Engineer: The target is signal recognition particle 19 kDa protein from land plants: MDSGTINIKKWVVIYPVYINSKKTVAEGRRISVSKSCENPNCIEISDCCKHLKLPSAVEIDKAYPRDFMQVGRVRVQLKREDGTLLNPAITSRKHLMQKIAELVPRHPERVKKQEAQKAKKQEPQATTSTSGTSSKSGKGGKKKR

The starting antibody Fv, numbered sequentially along each chain (H: heavy, L: light, target unprefixed), is: VH: DVQLKQSGPGLVQPSQSLSITCTVSGFSLTDYFVHWVRQSPGKGLEWLGVITDQGVEYYNAAFISRLTISKDNSKSQVFFKMNSLQANDTGIYYCGRKSAFTGIDYWGQGTSVTVSS VL: DIQMTQTTSSLSASLGDRVTISCRASQDISNFLNWYQQKPDGTVKLLIYYTNNLASGVPSRFSGSGSGTDYSLTISNLEQEDIATYFCQQSYSDEDTFGGGTKLEIK

Structure prediction before any mutation:
């Protein structure tokens, strides 16, 4: 049944490069580097939209037009059919991009990764016996408390 | 420390309104969502609605015609009003705080509500 | 509307046991799955959010796992204070929904 078939072609499009602090404007960034986030992906962007209560769709097989190596984009609905905003606090694509970039660093997977990196830096330089073997993807050296 | 303290009546007559005030401390209502959840013997835990940090309201569709959530940021208060209560609205009503990507990390103490004639 | 199912409504275990509580969603919820503990006195506390992230102050004997539609809460080394009812909750859709709960009792 396709009663949930929604025409998303009118939704705004966000490519990850638009908000990526590691990319230049020439490479595709669309907001200032100081308001951007590091290497966002489409899943993170979509999760931010869910927090903002905005419908979104990940289009993983679509490449950024100016760089086919930058795969994926997210379509986001800002307005209802009658033109009113779904989230009155988010009024434009640029506003959405800035808010997403603010939220991405707070994503649980990023927070977990940052905590693991801090734990590795705070381990004594002497002889964590697993440090060399765990560098590739080892899980034994996870955050200690 | 983060706290949510609830007030409101415990006994309500059928067809009357329920009002609960959730007074928060240790955080700003401009930084967090506040959710409302109830627990009843017949339906378990039931999400009722939310007011966002920006003041946008979302409601469970079953309650949207009779539920209003609002807040006053300067008083650190969130207001819950539900109209036209019936016996099956008896239960415990909670407010709770939520931030981006988390669940409801701090809960109010609950307001026990009995709807009887 | 996403339905959350906890097929086990009650569970008995001994102190020190490892206990696993299951939760199933009616559709893919993309790891937006939280776990709550409700003590017999009615107090509710967040244990796990976003599938496997431990909430502040929660002992490390609690862990979460899963993906898609199937999720689990695991309690290792069961302690007396773990007597409670455990609820899963999805936060993927606009209407957050809870599972029916699993009551954990100590033998």

Analyst: Every structure and effect here comes from comparing computed predictions, not from measurement.

Engineer: Predict the outcome of H:F33R/L:Y92W on complex formation.

Analyst: Complex formation is predicted to be strongly disfavoured. Originally, H:Phe33 rests against His51 and L:Tyr92 against Lys50. The mutant cannot be placed reliably on the target, so its contacts are unknown, and neither mutation can be blamed alone.

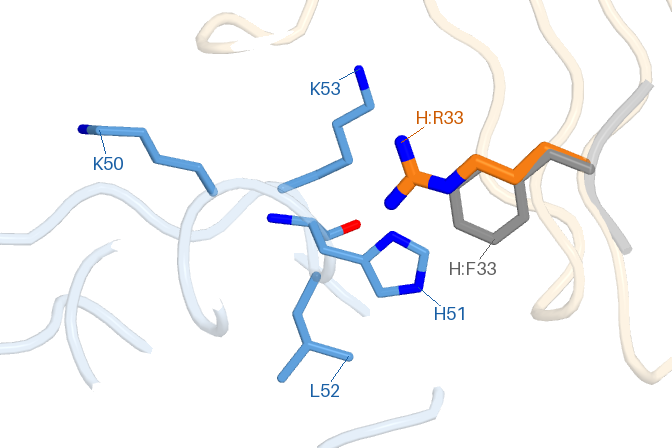
H:F33R overlaid on the earlier pose near Lys50, His51 and Lys53, with the old side chain gray, the new one orange and target residues blue. Here and below, any dashes link polar atoms that lie close in one sampled model; the text goes by what most predictions agree on, which may be fewer bonds.

Engineer: Is the H:F33Y/H:Q54D mutant predicted to bind more strongly?

Analyst: Yes, it is, and it becomes the incumbent on which we build. H:Tyr33 keeps the packing against His51 and adds hydrogen bonds to its side chain and backbone. H:Asp54 touches Ala89, as glutamine does, and its negative charge adds a salt bridge to Lys99. The L:Asp94 backbone also gains a hydrogen bond to Lys53. Either mutation could account for the improvement.

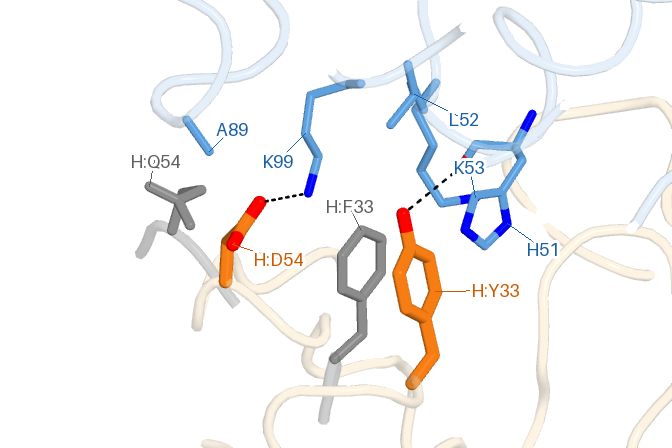
H:F33Y/H:Q54D with target residues including His51, Ala89 and Lys99.

Engineer: What does H:A100P do to binding?

Analyst: Nothing notable; predicted binding holds steady, so alanine stays. Proline keeps alanine's contact with His51 and also reaches Leu103 and Arg106, but the wider contact brings no evident benefit.

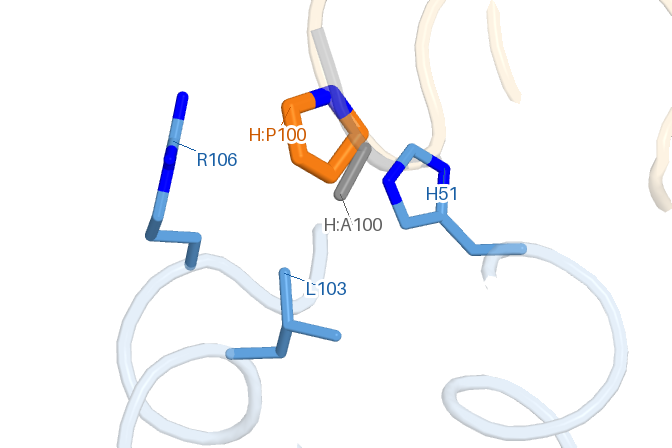
H:A100P with the target's His51, Leu103 and Arg106.

Engineer: H:K98Q would impair recognition of the target. True?

Analyst: Not true; recognition is predicted to improve, and the mutation is kept. In CDR-H3, H:Lys98 has no consistent target contact, and glutamine only grazes His51. The L:Asp94 backbone bond to Lys53 disappears. Removing a positive charge may help, but the contacts do not explain the gain.

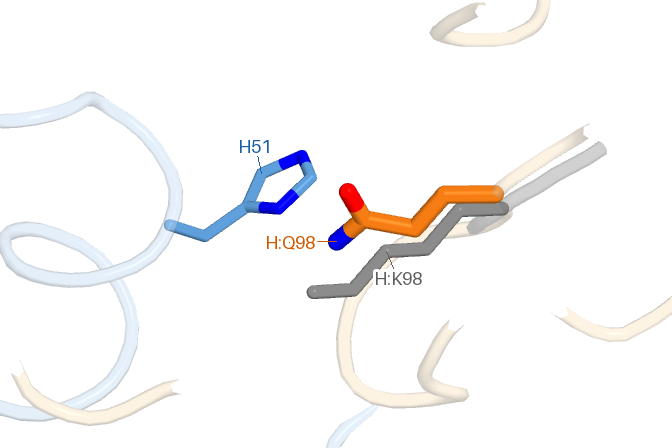
H:K98Q with the target's His51.

Engineer: Does H:Y58R/L:N53G disrupt association with the target?

Analyst: Yes, modelled association weakens, so the incumbent stands. In CDR-H2, H:Tyr58 lies against Lys53 and hydrogen-bonds to the Leu86 backbone. Arginine keeps the packing but loses that bond and brings positive charge near Arg80. In CDR-L2, L:Gly53 gives up asparagine's faint contact with Pro108 and Lys112. These costs seem to outweigh new contacts from H:Val56 to Asn87 and L:Tyr92 to Lys50.

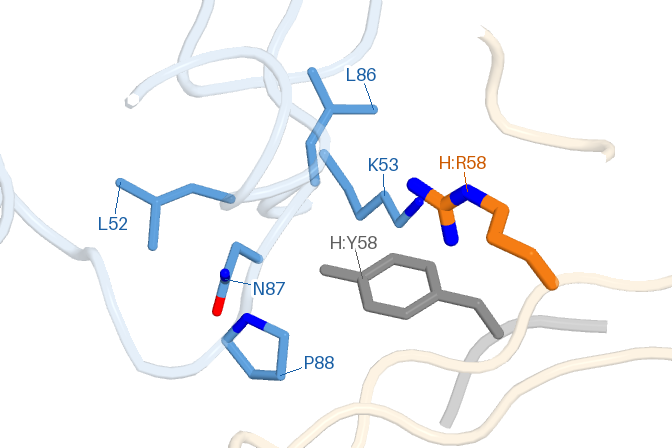
H:Y58R with target residues including Lys53, Leu86 and Asn87.

Engineer: Predict how H:F101E affects complex formation.

Analyst: It is predicted to be heavily disfavoured, and phenylalanine stays. From CDR-H3, H:Phe101 nestles among Asp47, Cys48, Leu103, Arg106, His107 and Pro108. Glutamate yields no dependable bound arrangement. Presumably it sacrifices the ring's broad packing and puts negative charge near Asp47.

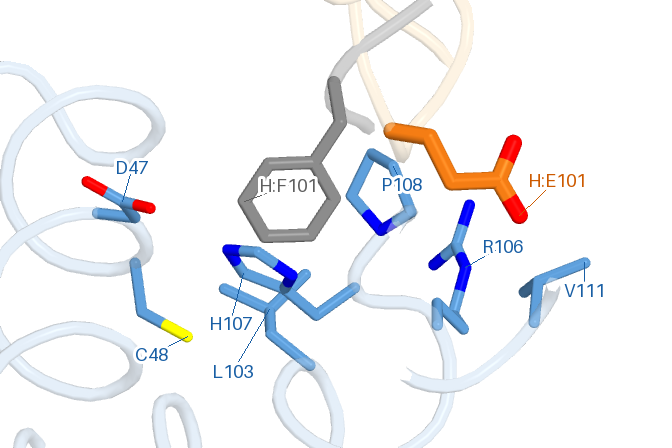
H:F101E overlaid on the earlier pose, among target residues including Asp47, Leu103 and Arg106.

Engineer: Is the L:D94S mutant expected to bind more strongly?

Analyst: No, its predicted binding is comparable, so it is not kept. Aspartate and serine both just brush Lys53, suggesting that this CDR-L3 charge matters little in the incumbent.

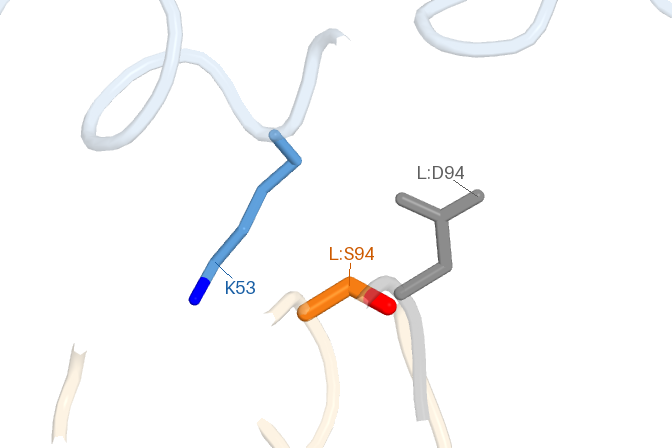
L:D94S with the target's Lys53.

Engineer: What does H:Y33H/H:V56F do to binding?

Analyst: It greatly weakens predicted binding and is dropped. H:His33 retains tyrosine's packing and its bond to the His51 backbone, but loses the bond to that residue's side chain. H:Phe56 leans on Pro88, as valine does. The missing bond or the added bulk could be responsible; this pair cannot separate them.

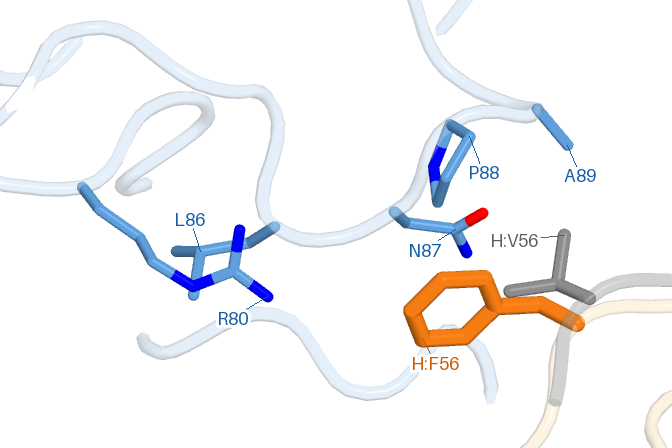
H:V56F with target residues including Asn87, Pro88 and Ala89.

Engineer: H:F101Y would impair recognition. True?

Analyst: True, recognition is predicted to suffer severely, and the incumbent remains. Tyrosine touches the same residues as phenylalanine and even adds a hydrogen bond to the Leu103 backbone, while L:Asn52 loses its bond to Lys112. That hardly explains so large a drop. Perhaps the site accommodates the extra hydroxyl poorly.

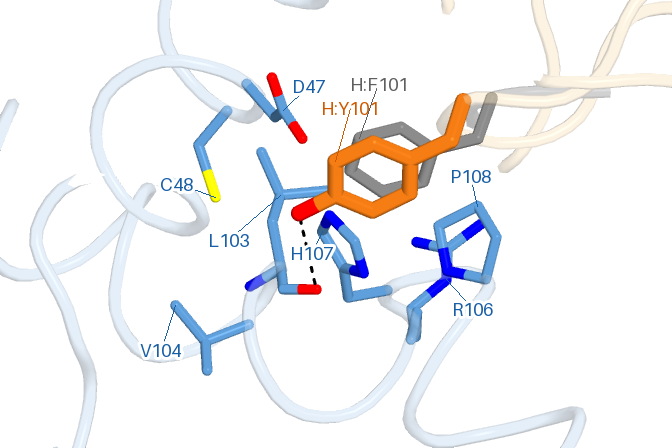
H:F101Y with target residues including Cys48, Leu103 and His107.

Engineer: Does L:F32M/L:Y50F disrupt association?

Analyst: No, computed association is essentially unaffected, and neither mutation is kept. L:Met32 covers Asp47 and Lys50 as phenylalanine does. L:Phe50 still meets His107 and Pro108, and packs against Asp47 in place of tyrosine's hydrogen bond. That bond seems dispensable, at least in this pairing.

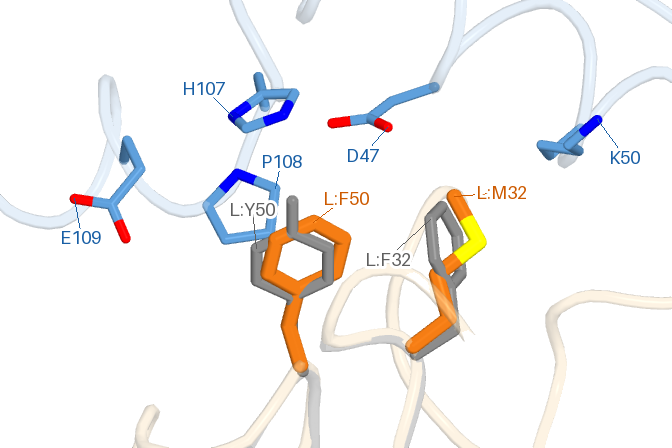
L:F32M/L:Y50F with target residues including Asp47, Lys50, His107 and Pro108.

Engineer: Predict the outcome of H:Y33S on complex formation.

Analyst: It is predicted to be disfavoured, so tyrosine stays. The packing and hydrogen bonds with His51 vanish, probably because serine is too short to reach from CDR-H1. H:Tyr58 also loses its bond to the Leu86 backbone, suggesting that the effect spreads beyond the mutated site.

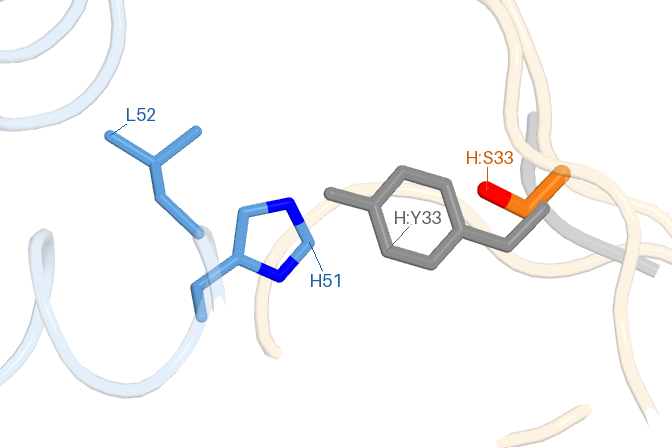
H:Y33S with the target's His51 and Leu52.

Engineer: Is the H:F101L/L:Y92I mutant predicted to bind more strongly?

Analyst: No, it is predicted to bind far more weakly and is discarded. It replaces both the H:Phe101 ring between the target's helices and the L:Tyr92 ring against Lys50, and no trustworthy complex emerges. The other H:Phe101 mutants make leucine the likelier cause, though its effect is not isolated.

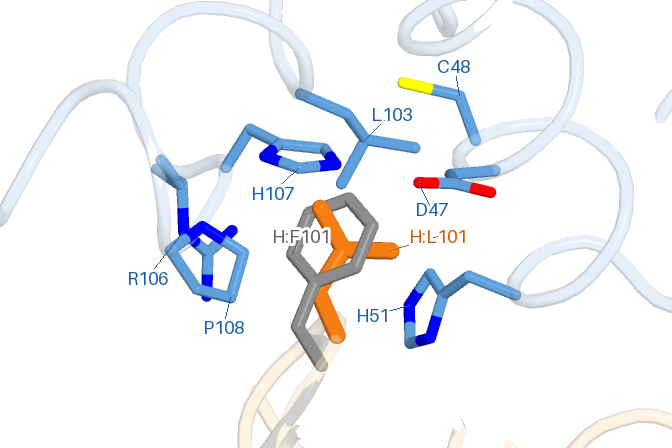
H:F101L overlaid on the earlier pose, among target residues including Cys48, Leu103 and Pro108.

Engineer: What does L:N31R/L:Y92S do to binding?

Analyst: It strengthens predicted binding, giving a new incumbent. L:Asn31 has no lasting target contact, whereas arginine just reaches Glu109. L:Ser92 only skims Lys50, where tyrosine packs against it. Nearby, L:Ser30 now meets Lys50, the L:Ser93 backbone hydrogen-bonds to Lys53, and L:Asp94 settles against Lys53. The smaller side chain may let these loops approach, and arginine may add attraction, but neither earns the credit alone.

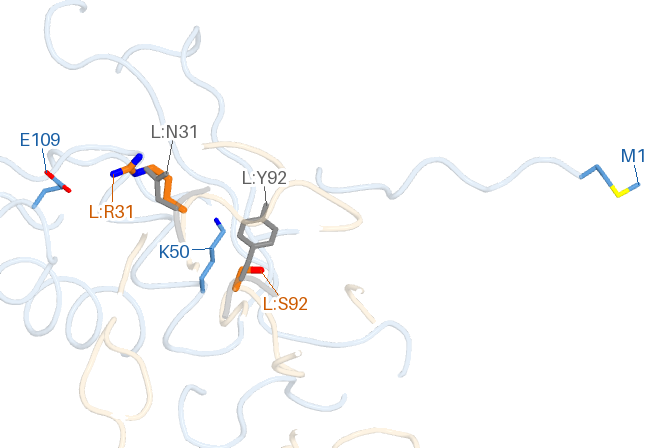
L:N31R/L:Y92S with the target's Met1, Lys50 and Glu109.

Engineer: H:Q98L would impair recognition. True?

Analyst: True, predicted recognition falls sharply, so glutamine stays. Both side chains scarcely reach His51, but the light chain loses contacts from L:Ser30 to Lys50, L:Tyr50 packing against Asp47, and the L:Ser93 backbone bond to Lys53. Since glutamine outperforms both lysine and leucine, a neutral polar residue here may help position the binding loops.

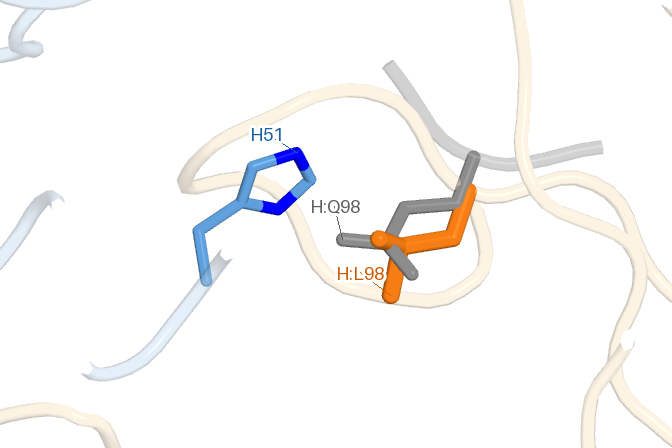
H:Q98L with the target's His51.

Engineer: Does L:N52M/L:S92R disrupt association?

Analyst: Yes, association is predicted to be badly disrupted, and the incumbent holds. L:Asn52 lightly touches Glu109 and Lys112, while methionine lies against Lys112. L:Arg92 makes fuller contact with Lys50 than serine does, but brings like charges together. L:Tyr50 gains contact with Glu109 yet stops packing against Asp47, and the L:Ser30 contact with Lys50 and L:Ser93 bond to Lys53 disappear. Repulsion is a plausible cause, though methionine may contribute.

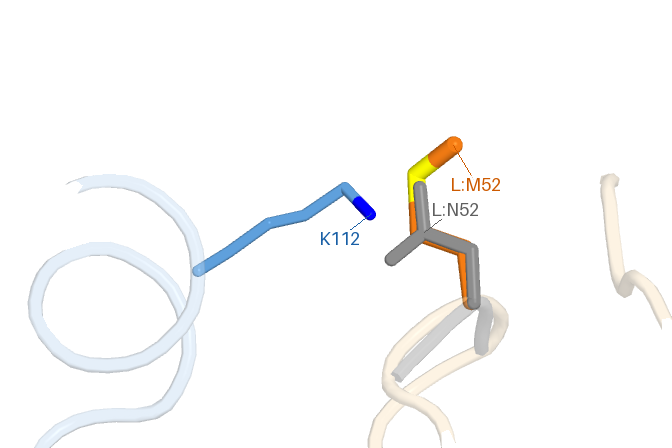
L:N52M with the target's Lys112, the old binder overlaid on the new pose.

Engineer: Which design comes out best overall?

Analyst: The one carrying H:F33Y/H:Q54D/H:K98Q/L:N31R/L:Y92S. Its interface is confidently modelled, and it is predicted to bind far better than the start. Its sequence is: VH: DVQLKQSGPGLVQPSQSLSITCTVSGFSLTDYYVHWVRQSPGKGLEWLGVITDDGVEYYNAAFISRLTISKDNSKSQVFFKMNSLQANDTGIYYCGRQSAFTGIDYWGQGTSVTVSS VL: DIQMTQTTSSLSASLGDRVTISCRASQDISRFLNWYQQKPDGTVKLLIYYTNNLASGVPSRFSGSGSGTDYSLTISNLEQEDIATYFCQQSSSDEDTFGGGTKLEIK

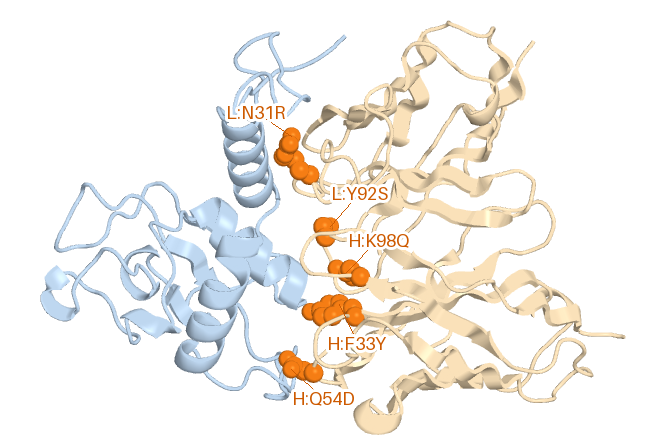
The whole final complex, with the target pale blue, the binder pale orange and side chains that differ from the start as orange spheres.

Engineer: What does this target want from a binder?

Analyst: The predictions favour H:Phe101 against the helical surface around Cys48, Leu103 and Pro108, and H:Tyr33 for both packing and hydrogen bonding at His51. Alongside them, acidic H:Asp54 pairs with Lys99, H:Val56 meets Pro88, and H:Tyr58 spans Lys53 and the Leu86 backbone. Neutral, polar H:Gln98 is preferred despite hardly touching the target.

On the light chain, the favoured design packs L:Phe32, L:Tyr49 and L:Tyr50 across Asp47, Lys50 and Pro108, with some tolerance for other hydrophobic side chains at L:32 and L:50. It combines small L:Ser92 with L:Arg31, and engages Lys53 through the L:Ser93 backbone, L:Asp94 and a salt bridge from L:Asp96.

The predictions argue against replacing H:Phe101, even with tyrosine, shortening H:Tyr33 or putting leucine at H:98. More tentatively, since the evidence comes from paired mutations, they discourage bulk at H:56 and arginine at H:33, H:58 or L:92, near the target's lysine-bearing stretch from Lys50 to Lys53.